# A nanobody against a helical face of an Enterococcus innesii glycosyltransferase

A tyrosine, offering both an aromatic ring and a hydroxyl, was the landmark of this site. It lay beside a tryptophan and two isoleucines on a helical surface edged with acidic residues. The target was a glycosyltransferase family 2 protein from Enterococcus innesii, possibly just one domain of it, and the binder was a 115-residue nanobody. All structures and binding effects described here were predicted by computation, and none was measured in a laboratory.

Target sequence: MNKIAIVVLNYENYWDTIECLISLLEQKECNIEIIVIDNGSKNESIDYLKEFSDYPNITIISSPENLGFSQGNNIGIHYAIETLKIKKVFVLNNDTIIDDEFFFES

Starting nanobody: QVQLVESGGALVQPGGSLRLSCAASGFTFRIRITRWYRQAPGKEREWVAGMLVSSGLPSYEDSVKGRFTISRDDARNTVYLQMNSLKPEDTAVYYCNVFISRSYWGQGTQVTVSS

The predicted pose of the binder on its target:
Amino acid sequence: MNKIAIVVLNYENYWDTIECLISLLEQKECNIEIIVIDNGSKNESIDYLKEFSDYPNITIISSPENLGFSQGNNIGIHYAIETLKIKKVFVLNNDTIIDDEFFFES
Amino acid sequence: QVQLVESGGALVQPGGSLRLSCAASGFTFRIRITRWYRQAPGKEREWVAGMLVSSGLPSYEDSVKGRFTISRDDARNTVYLQMNSLKPEDTAVYYCNVFISRSYWGQGTQVTVSS
């Protein structure tokens, strides 16, 4: 069981984040846990991200303020390591679209 | 192959209304996101309206809120943009965008708001 954690940081550009999430959800050959950090967005971001909260492999974490790129992502990294006990953690920019060959397992 | 055909662009007077359509075909997976963009002469393309298809949750750029309405007809794979209270600054080429596993774009339809 080679579980992978993917951390995605959202700050107001939620269409990019949603596209990224959809591409990750279509990864059929990997056991992926997805951690989305909303980094203090003031727009409709959280409303749209909440649409993904029913997926068992998606966790959404909100910060009350924008902590910047590094500290925002660190929330997700700590959650993956400390709470989910996952060893492989990747940080993706929210404008990343993952194709079906990215997470290969042999 | 995925094809998007926009229609409904026209010349209209300020305060008028138009309904844009985007007919989508050539795909086996569901459309996940649908959006409208516009590009005025000499400007960058800008997002106007969007919808997360699974929930029907719509979203609008501030300058069009209350005037524009995005909707869809799933049986016909068609997305609409109802445009009311049109202003000269709404003059642009309007593009339909759909996300399935990646984004696909239509060729655009011209909207001109002028007396």

Numbering runs sequentially along each chain, with no antibody scheme applied. At the start, the nanobody's CDR2 lay against that tyrosine, target Tyr48, and nearby Glu51. CDR1 covered target Trp15, Ile18 and Ile22 and made salt bridges to Glu19 and Glu26, while Phe99 in CDR3 rested on target Glu19, Ile22 and Ile97. A script chose the mutations, all in the nanobody, and each round was compared with the baseline, the best design up to that point.

## CDR2 and the Tyr48 helix

Round 1 introduced p.Arg32Lys+p.Thr34Met+p.Leu57Phe, which scored above the starting design and became the baseline. Lys32 in CDR1 preserved the arginine's packing on target Ile22 and its salt bridge to Glu26, while position 34 had no lasting target contact before or after. In CDR2, Phe57 retained the leucine's packing and backbone hydrogen bond with target Tyr48 and also reached Asp47. Binder Leu52 gained target Phe52 and binder Ser59 gained target Glu44, although binder Pro58 lost its backbone bond to Tyr48. Broader coverage of this helix may explain the gain, but none of the three mutations was tested alone.

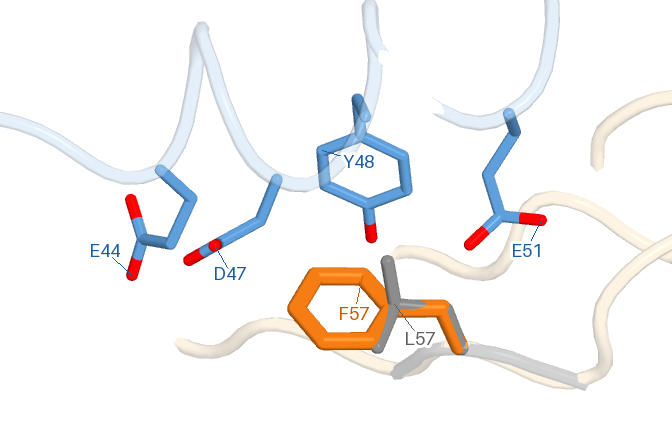
p.Leu57Phe beside target Glu44, Asp47, Tyr48 and Glu51, with the old side chain in gray, the new one in orange and target residues in blue. Here and below, any dashes link polar atoms that lie close in one sampled model; the text goes by what most predictions agree on, which may be fewer bonds.

Round 2 tried p.Ser59Phe in CDR2, a large predicted loss. The serine had hydrogen-bonded to target Tyr14 and Tyr48 and packed against Glu44 and Tyr48. With phenylalanine, no reliable binding arrangement emerged. A bulky ring without a hydroxyl probably could neither fit that space nor replace the side-chain hydrogen bonding.

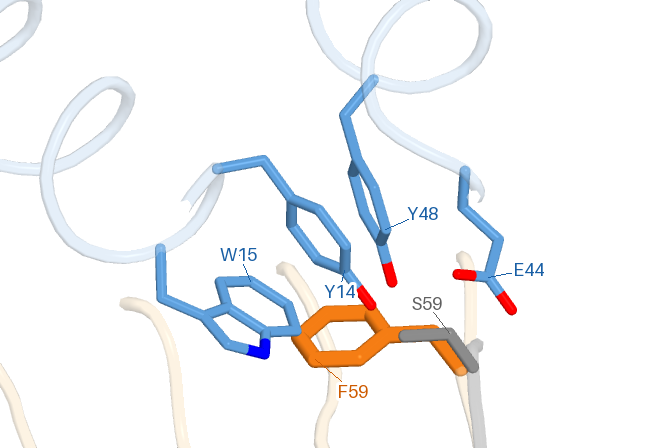
p.Ser59Phe laid onto the earlier pose, with target Tyr14, Trp15, Glu44 and Tyr48.

In round 3, the CDR2 combination p.Gly50Ser+p.Met51Leu+p.Phe57Leu scored far below the baseline. Ser50 packed on target Trp15, which the glycine had only grazed, and position 51 remained marginal. Leu57 touched target Tyr48 and Glu51 but gave up Asp47 and its backbone bond to Tyr48. Binder Arg35 and Trp47 both came off target Trp15, so the added side chain at 50 may have disturbed packing there, though its effect was not isolated.

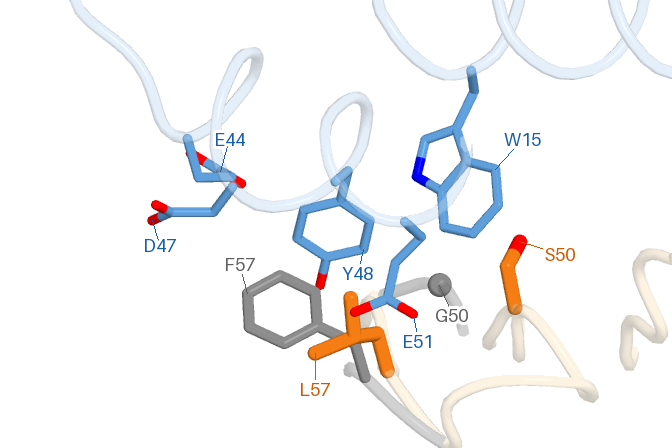
p.Phe57Leu and p.Gly50Ser with target Trp15, Asp47, Tyr48 and Glu51.

Round 4's p.Leu52Ile, also in CDR2, was predicted to be very harmful. Leucine had packed on target Tyr48, Glu51 and Phe52, whereas isoleucine met Trp15 and Ile18. Binder Ser55 lost target Glu51, and binder Ser59 lost its Glu44 packing and a hydrogen bond to Tyr48. The two isomers are equally large, but isoleucine branches closer to the backbone, which suggested that shape mattered here beyond hydrophobicity.

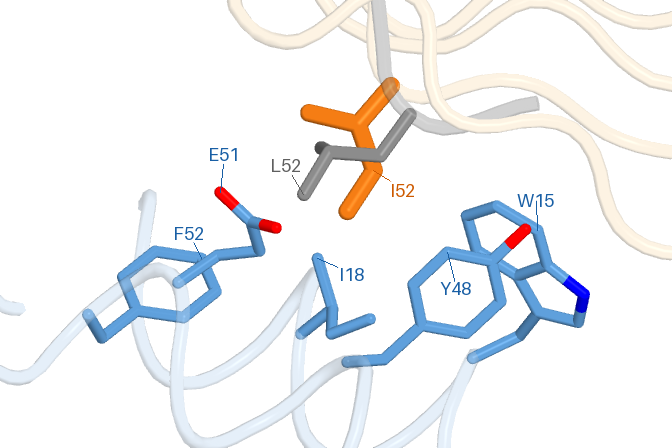
p.Leu52Ile among target Trp15, Ile18, Tyr48, Glu51 and Phe52.

Round 5 combined p.Ile33Phe+p.Leu52Phe+p.Ser59Ala for a large predicted loss. Phe33 in CDR1 kept the isoleucine's partners, target Trp15, Ile18 and Ile22, and the binder's new Phe52 added target Ile18 to the leucine's contacts. Ala59 packed on target Tyr14 and Trp15 without the serine's hydrogen bonds. The pose shifted, and binder Lys32 left target Ile22 and Glu26 for Asp54. New hydrogen bonds to target Glu19 and Glu51 evidently did not compensate.

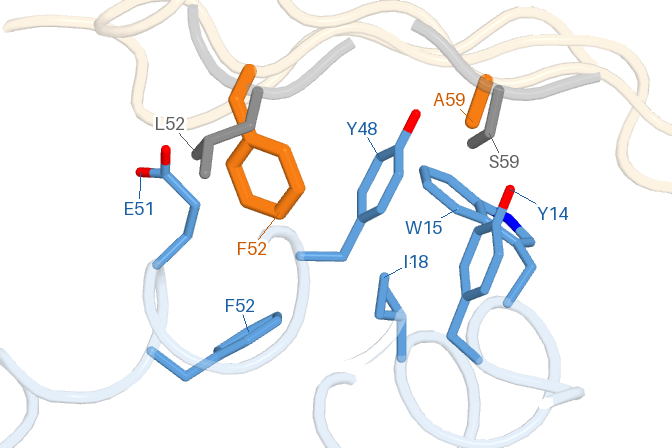
p.Leu52Phe and p.Ser59Ala, with the old binder laid onto the new pose, near target Tyr14, Trp15, Tyr48 and Phe52.

With p.Leu52Tyr+p.Phe57Trp+p.Ser59Pro, round 6 scored far below the baseline. All three original CDR2 residues had touched target Tyr48, and the variant could not be placed with confidence. Larger rings may have crowded the helix, while proline lacks both serine's hydroxyl and a backbone NH. The individual effects could not be separated.

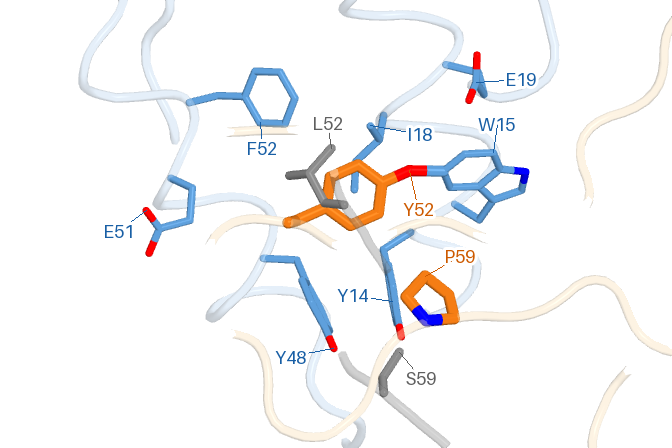
p.Leu52Tyr and p.Ser59Pro near target Tyr14, Trp15, Tyr48, Glu51 and Phe52.

Round 7 brought p.Ile33Leu+p.Leu52Ile+p.Phe99Ile, predicted to be strongly harmful. In a shifted pose, Leu33 exchanged target Ile22 for Tyr48 and Phe52, and Ile52 exchanged target Phe52 for Asp47. Of the phenylalanine's partners, Ile99 kept only target Ile22. Binder Lys32 again left target Glu26 for Asp54. Since p.Leu52Ile had been costly alone, this result said little about the other two mutations.

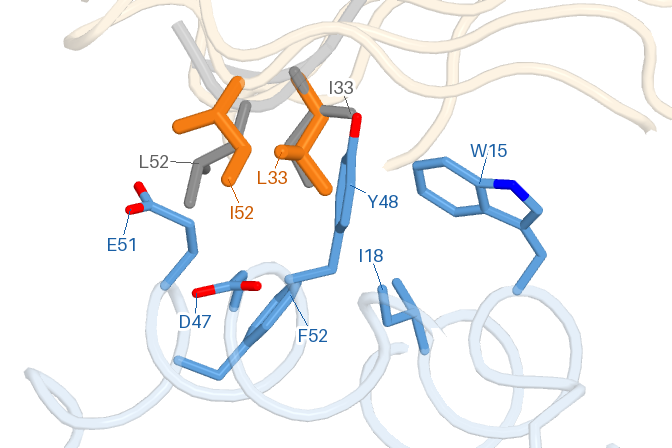
p.Ile33Leu and p.Leu52Ile, with the old binder laid onto the new pose, near target Trp15, Ile18, Tyr48 and Phe52.

In round 8, p.Ser55Asn in CDR2 gave a large predicted loss. Serine had sat against target Glu51, but asparagine merely brushed Tyr48. Binder Phe57 also lost target Asp47, and binder Ser59 lost target Glu44. Even a modestly larger polar side chain seemed to unsettle the loop along the helix.

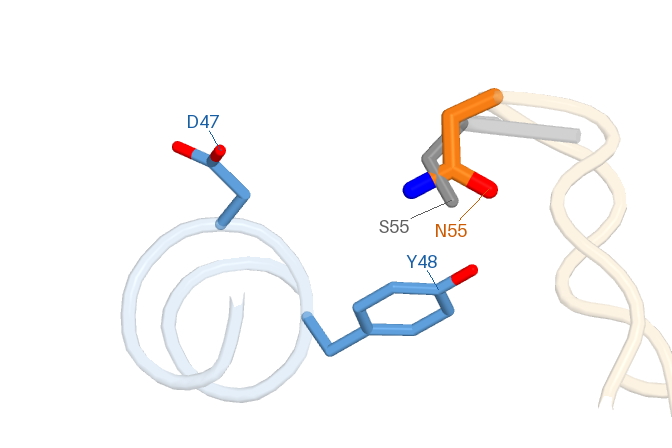
p.Ser55Asn, with the old binder laid onto the new pose, beside target Asp47 and Tyr48.

## CDR3 and the Ile22 patch

Round 9 tested p.Gly50Leu+p.Phe57Tyr+p.Phe99Tyr, which scored far below the baseline. No dependable complex was modelled. Gly50 had lain close to target Trp15 and Tyr48, perhaps leaving no room for leucine. The other mutations added hydroxyls to rings that had packed on target Asp47 and Tyr48 (Phe57) and on Glu19, Ile22 and Ile97 (Phe99). Any of the three could have contributed.

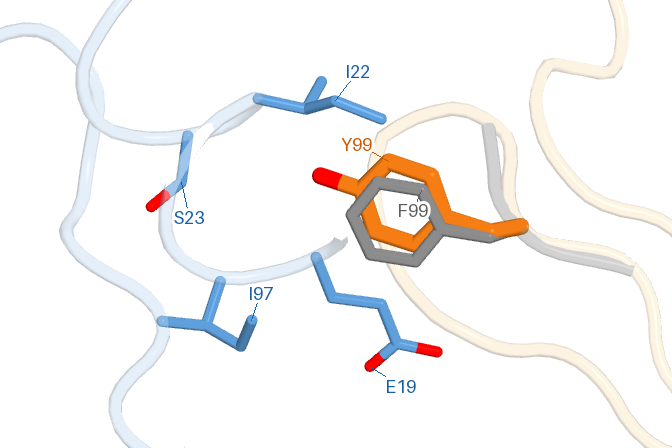
p.Phe99Tyr laid onto the earlier pose, with target Glu19, Ile22, Ser23 and Ile97.

Round 10 took p.Phe99Tyr alone, and it was predicted to be severely harmful. The phenylalanine's packing on target Glu19, Ile22 and Ile97 gave way to an uncertain pose. This partly hydrophobic patch may have offered the hydroxyl neither room nor a suitable partner. The mutation could by itself have accounted for round 9, leaving its companions there unjudged.

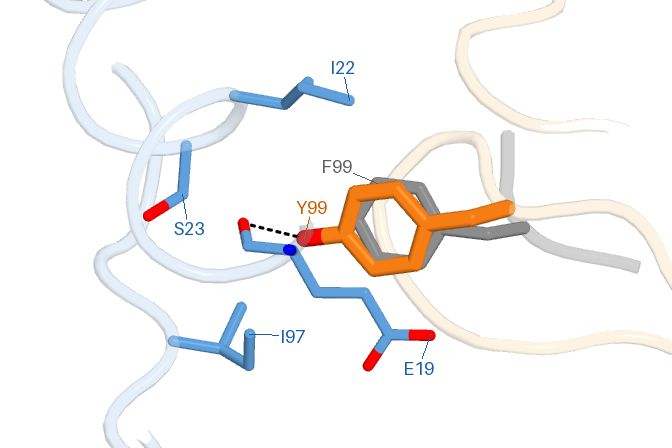
p.Phe99Tyr beside target Glu19, Ile22, Ser23 and Ile97.

## CDR1, CDR2 and the surface from Trp15 to Glu51

Round 11's p.Pro58Val in CDR2 was a predicted loss. Both residues made only glancing contact with target Tyr48, but their neighbors changed. Binder Phe57 lost its backbone bond to Tyr48 and Ser59 came off target Glu44, while binder Ser55 and Phe57 made new contacts with target Glu51. Proline's constrained backbone may have helped hold the loop in shape.

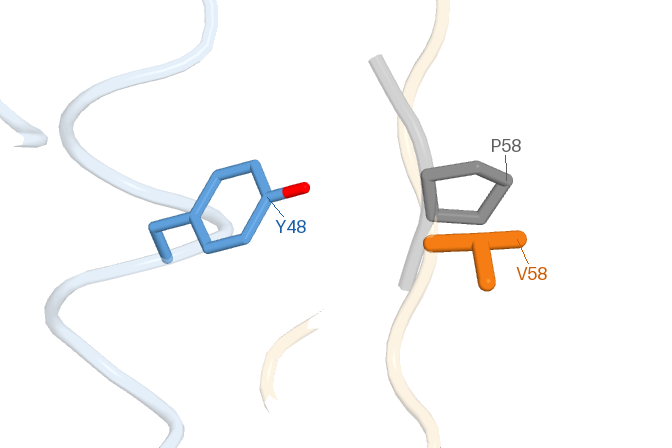
p.Pro58Val next to target Tyr48.

In round 12, p.Thr28Ile in CDR1 scored below the baseline. Neither threonine nor isoleucine had a persistent contact with the target, so the contacts did not explain the result.

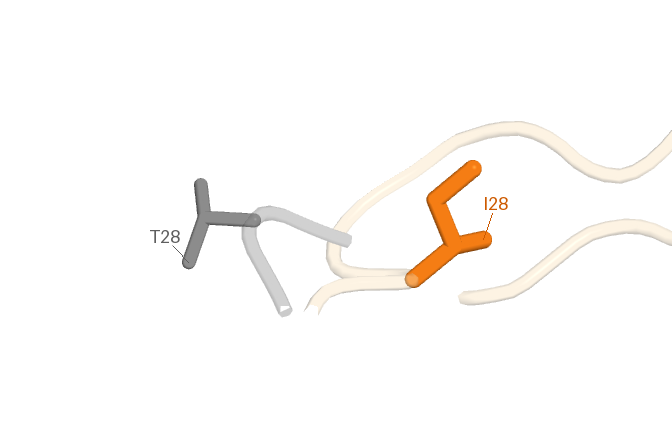
p.Thr28Ile, with the old binder laid onto the new pose and no target residue near enough to draw.

Round 13 applied p.Ile33Trp+p.Phe57Ser+p.Phe99Trp, a large predicted loss. The variant's position on the target was unresolved. Tryptophans replaced two residues that had shared target Ile22, while serine removed the ring lying on target Asp47 and Tyr48. Crowding at one end and lost packing at the other were both plausible.

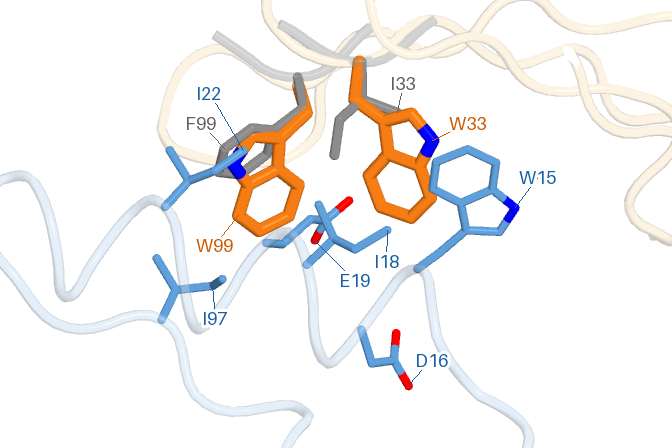
p.Ile33Trp and p.Phe99Trp laid onto the earlier pose, with target Trp15, Ile18, Glu19, Ile22 and Ile97.

In round 14, p.Ser55Asp was predicted to be very harmful. Aspartate still packed on target Glu51, as serine had, but now placed one negative charge beside another. Repulsion probably contributed, although the similar loss with neutral asparagine suggested that size or loop geometry mattered too.

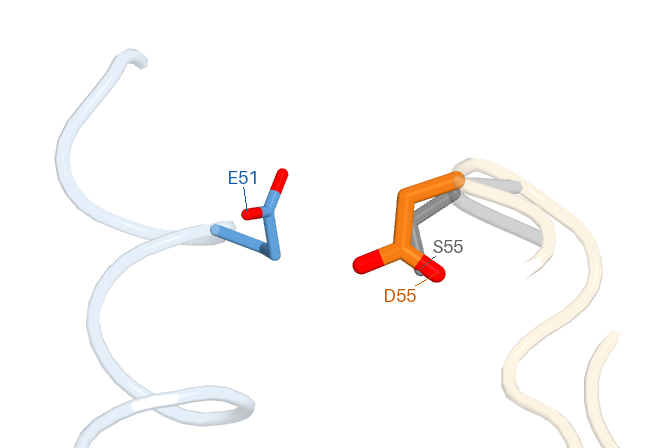
p.Ser55Asp beside target Glu51.

Round 15's p.Ile33Leu+p.Ser55Met+p.Phe99Leu scored far below the baseline and yielded no trustworthy pose. It changed the branching of the residue on target Trp15, Ile18 and Ile22, lengthened the one against Glu51, and removed the ring on Ile22 and Ile97. Hydrophobic replacements were apparently not enough, but no single cause could be assigned.

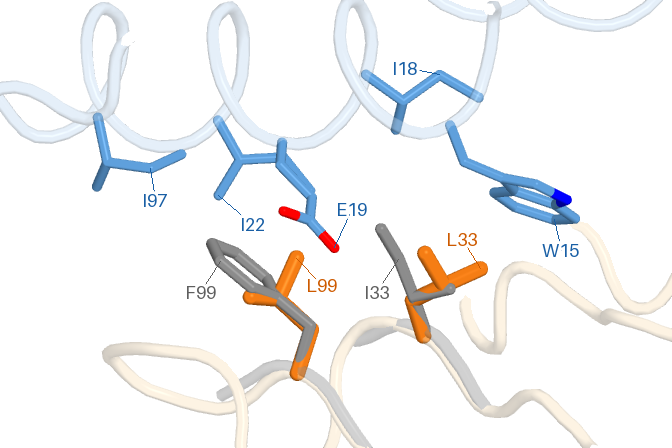
p.Ile33Leu and p.Phe99Leu laid onto the earlier pose, with target Trp15, Ile18, Glu19, Ile22 and Ile97.

Round 16 joined p.Ile33Tyr+p.Ser55Lys+p.Ser103Asn and produced a large predicted loss. The nanobody adopted a different pose, with Tyr33 on target Ile22 and Phe52 and away from Trp15 and Ile18. Lys55 did not pair with target Glu51 and only skimmed Leu25 and Gln27. Asn103 in CDR3 hydrogen-bonded to target Glu19, which the serine had scarcely reached. In this combination, a complementary charge at 55 did not preserve the interface.

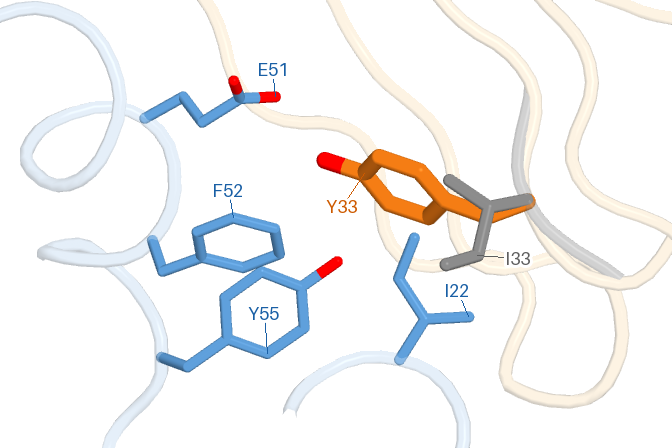
p.Ile33Tyr, with the old binder laid onto the new pose, near target Ile22, Glu51, Phe52 and Tyr55.

## The CDR1 and CDR3 rim

In round 17, p.Phe29Ser in CDR1 was predicted to be helpful, and it joined the round 1 mutations in the baseline. Neither residue made a sustained target contact, so direct interactions offered no explanation. An indirect effect on the loop carrying binder Lys32 and Ile33 was possible but unproven.

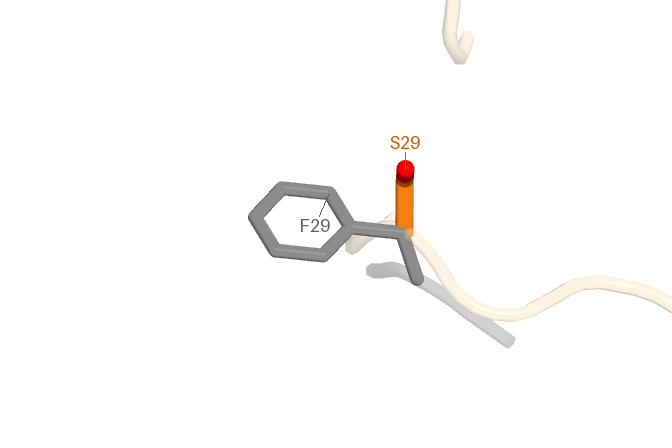
p.Phe29Ser, with no target residue near enough to draw.

Round 18's p.Ser101His in CDR3 was predicted to be harmless, scoring about level with the baseline, and was not kept. Both side chains lay at the fringe of target Ile97. This position seemed to have room for a larger residue without gaining from it.

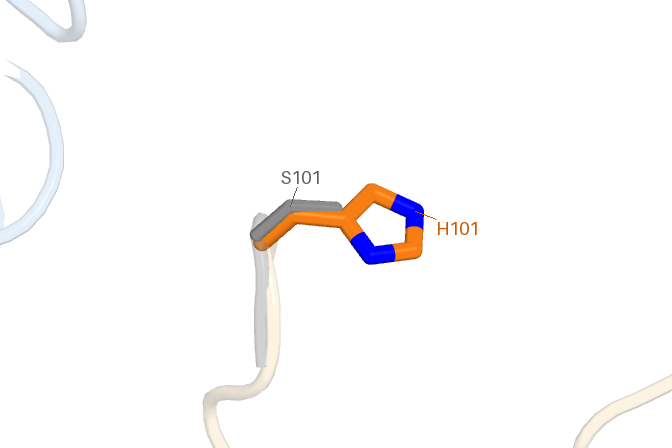
p.Ser101His, with no target residue near enough to draw.

Round 19 tried p.Ser103Tyr in CDR3, which scored far below the baseline. Serine had only lightly touched target Glu19, yet with tyrosine no convincing pose was found. The ring may have intruded near the salt bridge between that glutamate and binder Arg35.

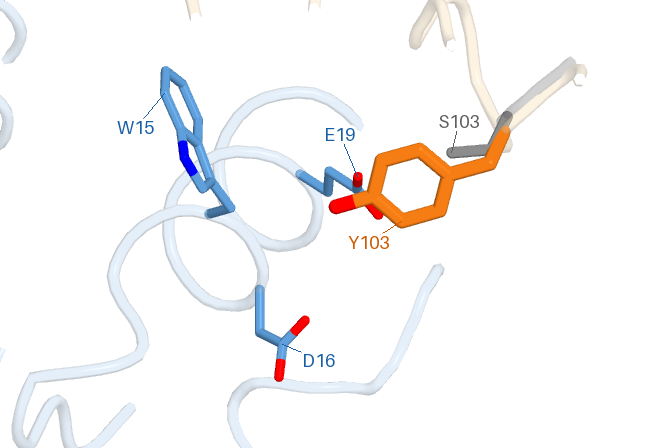
p.Ser103Tyr laid onto the earlier pose, with target Trp15, Asp16 and Glu19.

## The whole interface

The best design was the round 17 baseline, p.Phe29Ser+p.Arg32Lys+p.Thr34Met+p.Leu57Phe relative to the start. It scored far above the starting nanobody, and its interface was predicted with confidence.

Final nanobody: QVQLVESGGALVQPGGSLRLSCAASGFTSRIKIMRWYRQAPGKEREWVAGMLVSSGFPSYEDSVKGRFTISRDDARNTVYLQMNSLKPEDTAVYYCNVFISRSYWGQGTQVTVSS

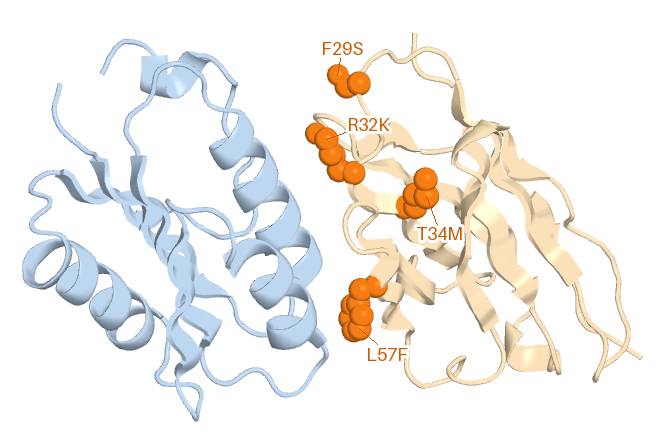
The final complex, with the target in pale blue, the binder in pale orange and side chains that differ from the start as orange spheres.

Around target Tyr48, the predictions favored a closely fitted CDR2: leucine at 52, a small neutral serine at 55, proline at 58 and a hydrogen-bonding serine at 59, each supported by a single-mutation round. Binder Phe57 covered target Glu44, Asp47 and Tyr48, and binder Gly50 made a backbone hydrogen bond to Tyr48, though neither choice was tested alone.

Across target Trp15, Ile18 and Ile22, the models favored hydrophobic packing from binder Ile33, with framework Trp47 on Trp15 and the plain aromatic ring of Phe99 on Ile22 and Ile97. The acidic border was met by positive side chains, binder Lys32, Arg35 and Lys65 pairing with target Glu26, Glu19 and Glu44 respectively. Away from the contacts, serine was preferred to phenylalanine at 29, and threonine to isoleucine at 28.

The predictions argued against isoleucine at binder position 52, a larger or acidic residue at 55, a ring at 59, and tyrosine at 99 or 103. On this surface they favored keeping the existing shape and charge pairing, since even an isomer swap or one added hydroxyl brought a large predicted loss.